A nanobody against a PqqD family protein

The site on this PqqD family protein, from a Planctomycetaceae bacterium, posed a problem of mixed chemistry. A loop interleaved prolines and branched hydrocarbon side chains with charged residues, and the nearby helices mixed polar and nonpolar groups. A binder had to cover the greasy parts without stranding the charges. All structures and outcomes here were computed, and none was measured.

Target sequence (possibly one domain of the protein): MSSATAAANASMVPSTQRPIPLERRNDLVVKRIEYKGISSYVIKDPVGLKYHRLQQEQYRTLELLDGVRSLDDIKTELQRLFPALHFTLPDVQHLITDFHNKGLV

Starting nanobody: QVQLQESGGGLVQPGGSLRLSCAASGSISSMDVNGWYRQAPGKQRELVAAIRSDGSTGYADSVKGRFTISRDNAKNTVYLQMNSLKPEDTAVYYCTALRLSGFEDYWGQGTQVTVSS

Numbering ran sequentially along each chain, without an antibody scheme. At the start, the binder's V33, Y37, L47, T96 and L98 surrounded target P21, while CDR3 reached along the loop and across to target Q93 and H100. A script made each candidate by mutating the template, the best design so far.

Candidate 1. Logged R to Q at position 52 and G to R at position 58, both in CDR2. Predicted affinity: improved. Binder R52 had hydrogen-bonded to the backbone of target H100, whereas Q52 bonded to H100 and to the target's V105 backbone. R58 replaced a glycine with no steady contact and sat near the like charge of target R25. The new amide bonds may have helped, but neither mutation was tested alone. Both entered the template.

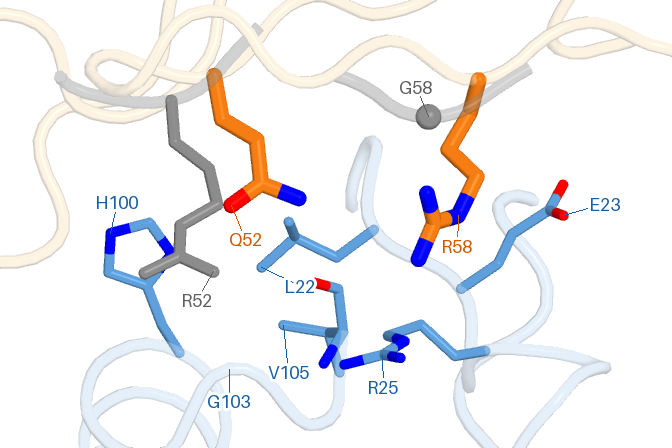
R to Q at 52 and G to R at 58, with old side chains gray, new ones orange, and target residues including R25, H100 and V105 blue. Throughout, dashed lines are the polar contacts of just the one model drawn; the text counts only contacts that most of the models share.

Candidate 2. The variant with L to P at position 100, in CDR3, was predicted to be a far worse binder than the template. Binder L100 had rested against target H100; with proline, the complex could not be placed reliably. Proline restricts the backbone and lacks an amide hydrogen, either of which might have disturbed the loop.

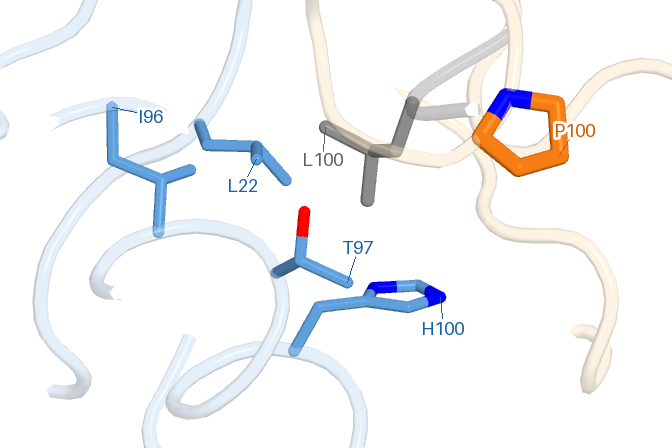
L to P at 100, overlaid on the template's pose near target I96, T97 and H100.

Candidate 3. Taken on its own, F to W at position 103 in CDR3 appeared to favor predicted binding. The phenyl ring had lain against target I20, L71 and Q93. The indole kept those contacts and reached I96, suggesting that it filled this largely nonpolar patch more completely. Binder D105 also gained a backbone hydrogen bond to target R18. W103 was carried forward.

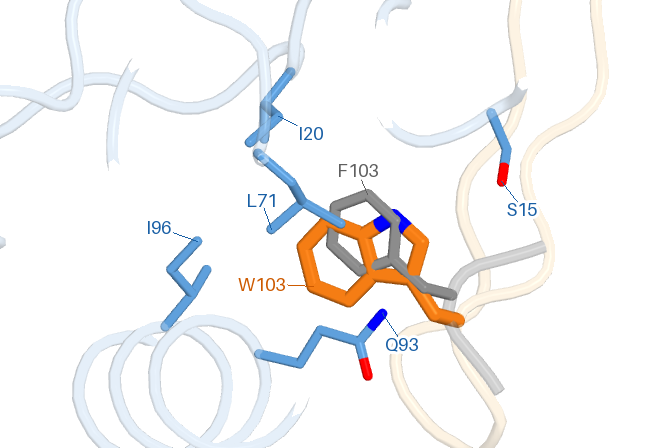
F to W at 103, among target I20, L71, Q93 and I96.

Candidate 4. For V to I at position 33 in CDR1 with L to G at position 100, the model expected binding to fall sharply. Binder V33 had touched target P21 and L22, and L100 had touched T97 and H100. No dependable arrangement emerged for the variant. Glycine removed a side chain and probably loosened CDR3, but crowding by isoleucine could not be excluded.

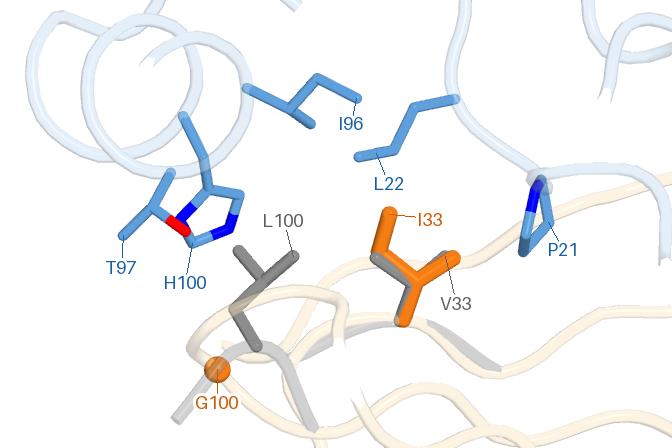
V to I at 33 and L to G at 100, overlaid on the template's pose near target P21, L22, T97 and H100.

Candidate 5. Logged D to R at position 105 in CDR3. Predicted affinity: much worsened. The aspartate had formed a salt bridge and a backbone hydrogen bond with target R18, and the variant's binding mode was uncertain. Putting a long, positive side chain beside that arginine plausibly introduced repulsion.

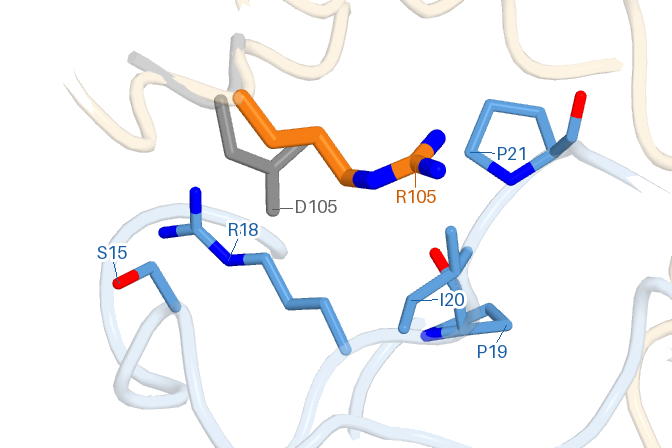
D to R at 105, overlaid on the template's pose near target S15, R18 and I20.

Candidate 6. The variant with L to I at position 98, in CDR3, was predicted to bind about as well as the template. Both isomers leaned on target P21, and binder L100 picked up a contact with target L22. The proline ring seemed indifferent to where the hydrocarbon branched. The template kept leucine.

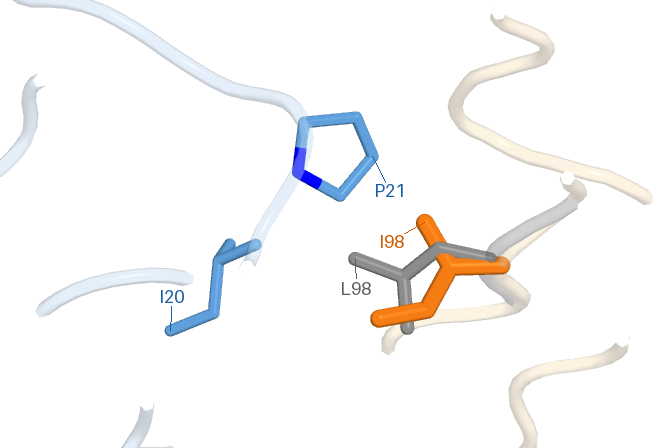
L to I at 98, beside target I20 and P21.

Candidate 7. By itself, L to R at position 98 appeared to strongly disfavor predicted binding. Arginine gave up leucine's contact with target P21 and hydrogen-bonded to the P19 backbone, while binder W103 gained a contact with target S15. The new bond was probably poor payment for losing nonpolar packing and bringing a charge into the interface.

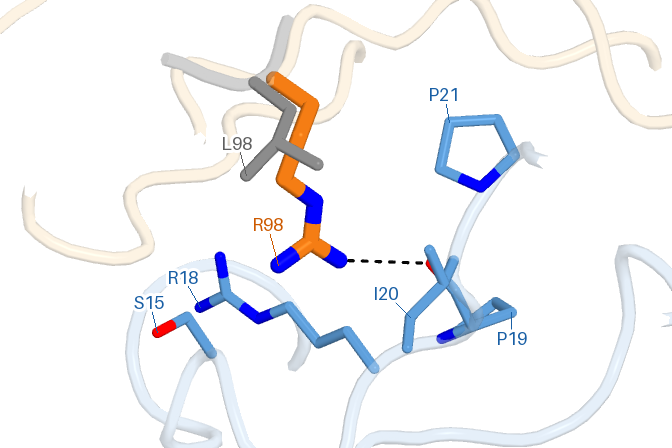
L to R at 98, near target R18, P19 and P21.

Candidate 8. For W to I at position 103, the model expected binding to drop steeply. Tryptophan had spanned target I20, L71, Q93 and I96; with isoleucine, no convincing complex was found. Hydrophobicity alone seemed insufficient, as a short, branched side chain could hardly cover the same area as an aromatic ring.

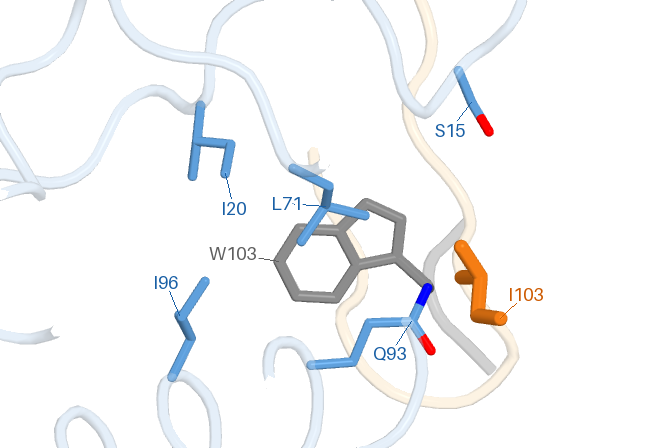
W to I at 103, overlaid on the template's pose among target I20, L71, Q93 and I96.

Candidate 9. Logged L to Y at position 98. Predicted affinity: roughly maintained. Tyrosine preserved the packing on target P21, and binder L100 exchanged target T97 for L22. Hydrogen bonds from binder Y37 to the target's I20 backbone and from the binder's D105 backbone to target R18 disappeared. A ring was apparently tolerated here without net benefit, and the template stayed unchanged.

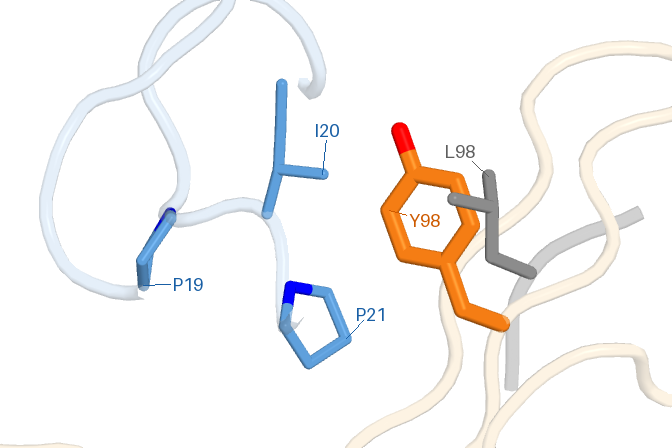
L to Y at 98, beside target P19, I20 and P21.

Candidate 10. The variant with D to F at position 32 in CDR1 and L to I at position 98 was predicted to be a much worse binder than the template. Binder D32 had rested on target H100, but F32 found no lasting partner. I98 still met target P21, while binder L47 and L100 lost target E23 and T97, respectively. Since I98 alone had been neutral, suspicion fell on phenylalanine, at least in this pairing.

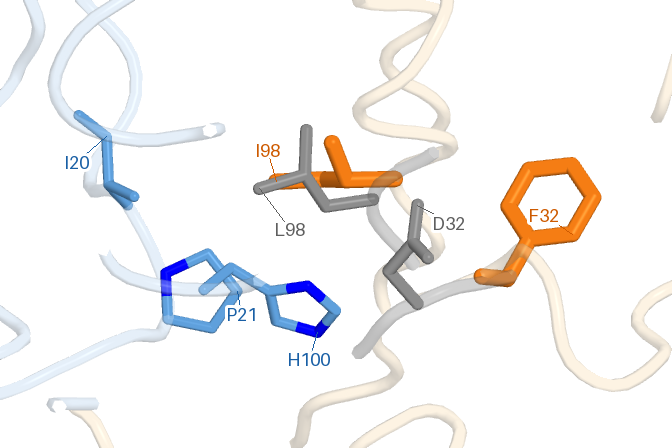
D to F at 32 and L to I at 98, with target I20, P21 and H100.

Candidate 11. Taken alone, L to V at position 100 appeared about neutral for predicted binding. Valine retained target T97 but no longer reached H100. Binder Q52 lost its hydrogen bond to that histidine, while binder D105 gained one to target S15. A smaller branched hydrocarbon seemed adequate, though the template kept leucine.

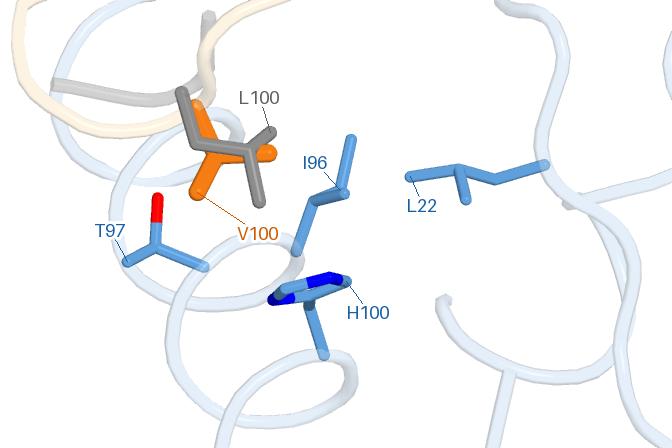
L to V at 100, near target I96, T97 and H100.

Candidate 12. For Q to V at position 52 with W to M at position 103, the model expected binding to fall a long way. The variant had no trustworthy placement. Valine could not reproduce the amide's hydrogen bonds to target H100 and V105, and methionine offered no broad ring to target I20, L71, Q93 and I96. Either loss might have been responsible.

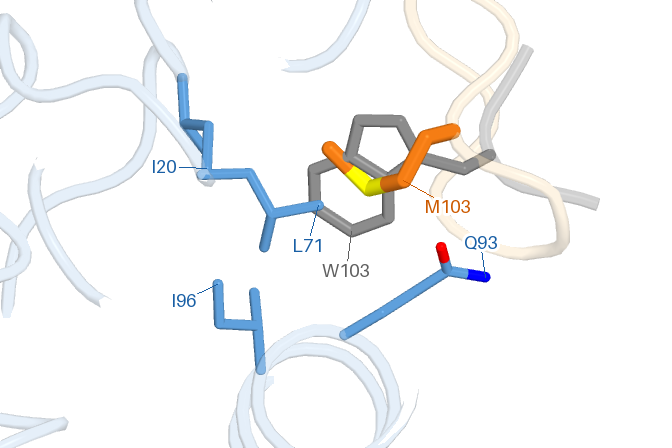
W to M at 103, among target I20, L71, Q93 and I96.

Candidate 13. Logged L to K at position 98 and D to N at position 105. Predicted affinity: greatly worsened. Lysine put a charge where leucine had covered target P21, and asparagine removed the charge that had paired with target R18. The binding geometry was unresolved. The result echoed arginine at 98, but the two mutations could not be separated.

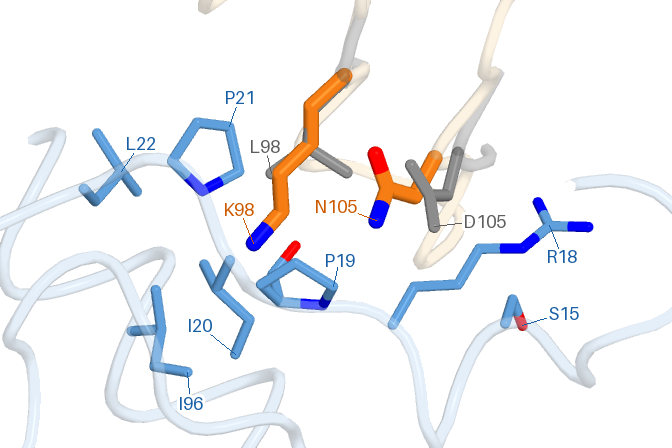
L to K at 98 and D to N at 105, overlaid on the template's pose near target R18, I20 and P21.

Candidate 14. The variant with R to Y at position 58 and W to L at position 103 was predicted to bind far less well than the template. It removed a positive charge near target R25 and the indole lying between target I20, L71 and I96, and it settled into no clear orientation. Loss of the ring fitted the earlier result with isoleucine, although tyrosine may have contributed.

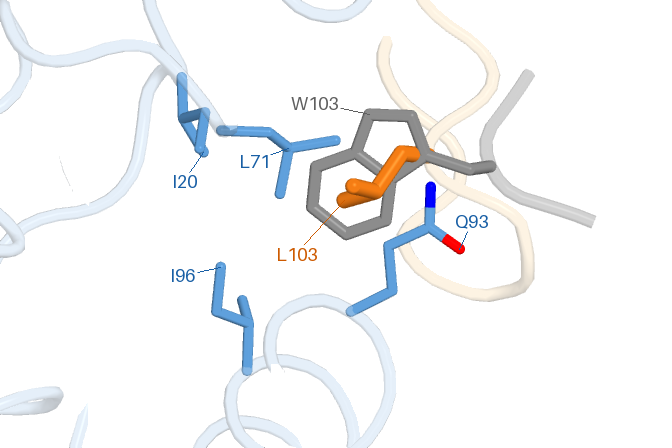
W to L at 103, overlaid on the template's pose among target I20, L71, Q93 and I96.

Candidate 15. Taken together, D to E at position 32 and R to V at position 58 appeared roughly neutral for predicted binding. E32 stayed against target H100, and V58 touched target E23, removing the like-charge pairing with R25. The binder shifted: its Y37 traded hydrogen bonds to the target's I20 and G67 backbones for one to P19, and its A50 met target P21 as Y37 left it. Gains and losses may have cancelled, and neither mutation was kept.

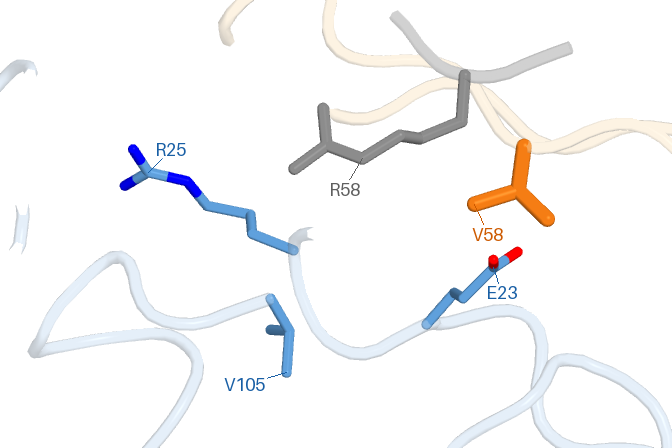
R to V at 58, near target E23, R25 and V105.

Candidate 16. For D to L at position 105, the model expected binding to rise. Leucine surrendered the salt bridge with target R18, kept the backbone hydrogen bond, and packed against R18, I20 and P21. Binder L100 lost target T97, but the backbones of L100 and W103 gained hydrogen bonds to target Q93 and S15, respectively. Covering the loop's hydrocarbon surface, probably including the arginine's stalk, seemed worth more than pairing its charge. L105 joined the template.

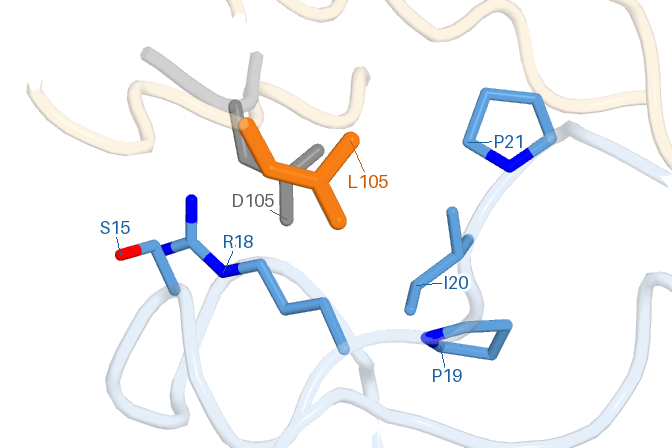
D to L at 105, beside target R18, I20 and P21.

Candidate 17. Logged L to A at position 100 and S to T at position 101, both in CDR3. Predicted affinity: substantially worsened. Alanine lost leucine's packing on target H100, and its backbone bonded to T97 instead of Q93. Neither residue at 101 held a stable contact. Binder L98 slipped from target P21 to L22, and W103 lost its hydrogen bonds with target S15. Alanine may have been too small to seat the loop, though threonine could also have altered its shape.

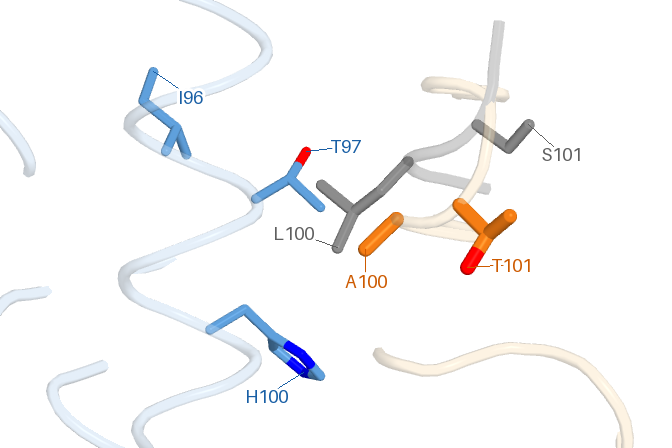
L to A at 100 and S to T at 101, near target I96, T97 and H100.

Candidate 18. The variant with L to R at position 100 and L to I at position 105 was predicted to be a far poorer binder than the template. Its position on the target was uncertain. Arginine brought a charge to the contact with target H100, while isoleucine reshaped the side chain covering target R18, I20 and P21. Neither was tested separately.

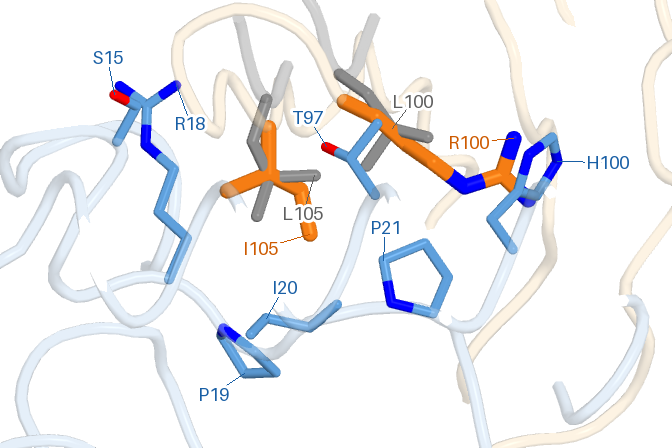
L to R at 100 and L to I at 105, overlaid on the template's pose near target R18, I20, P21 and H100.

Candidate 19. In combination, L to H at position 100 and L to E at position 105 appeared to heavily disfavor predicted binding. Polar groups replaced both leucines, one facing target H100 and the other the R18 to P21 stretch, and no credible docking remained. Glutamate could in principle have paired with target R18, but any such benefit did not offset the combined change.

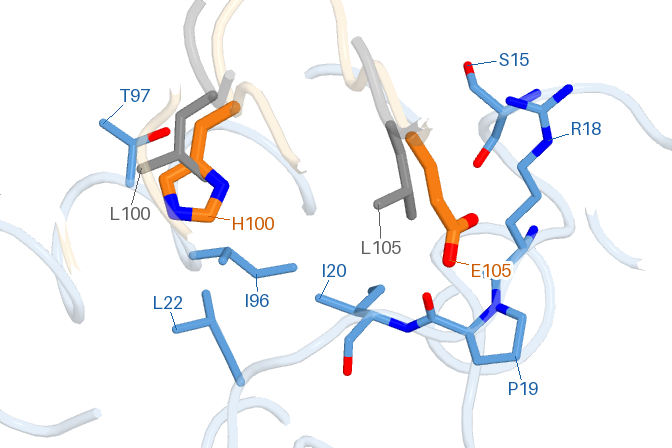
L to H at 100 and L to E at 105, overlaid on the template's pose near target R18, I20, I96 and T97.

The best design overall was candidate 16, carrying Q52, R58, W103 and L105. It was predicted to bind far better than the starting nanobody, with a confidently modelled interface.

Final sequence: QVQLQESGGGLVQPGGSLRLSCAASGSISSMDVNGWYRQAPGKQRELVAAIQSDGSTRYADSVKGRFTISRDNAKNTVYLQMNSLKPEDTAVYYCTALRLSGWELYWGQGTQVTVSS

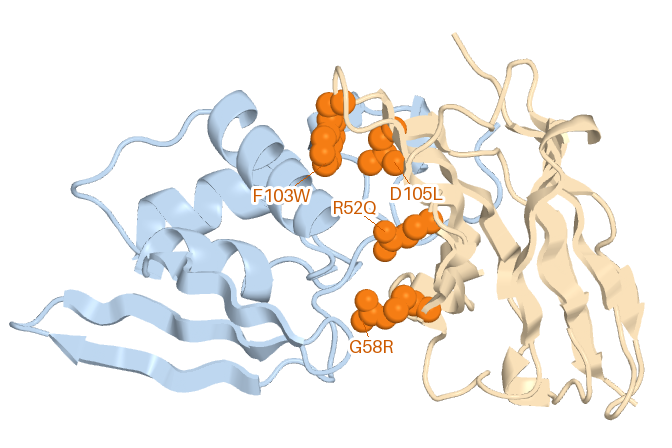
The whole final complex, with the target pale blue, the binder pale orange and side chains that differ from the start as orange spheres.

The predictions favored a broad aromatic at binder position 103, with tryptophan preferred, to span target I20, L71, Q93 and I96. At 105 they favored leucine against target R18, I20 and P21, even over a salt bridge. Position 98 needed an uncharged surface for target P21, with leucine, isoleucine and tyrosine comparable. Position 100 accepted leucine or valine beside the target's T97 and H100 helix.

Around this core, binder V33, Y37 and L47 enclosed target P21, and W107 covered target P19, although the framework residues were never varied. Q52 and R58 were favored as a pair, in the final model hydrogen-bonding to target H100 and V105 and to the E23 backbone, respectively. Arginine at 58 seemed replaceable, at least alongside E32, and both acidic residues tried at 32 kept contact with target H100.

The predictions argued most clearly against arginine at binder positions 98 or 105, proline at 100 and isoleucine at 103. Phenylalanine at 32, other nonaromatic residues at 103, and very small or polar residues at 100 also looked unfavorable, but that evidence came only from paired mutations.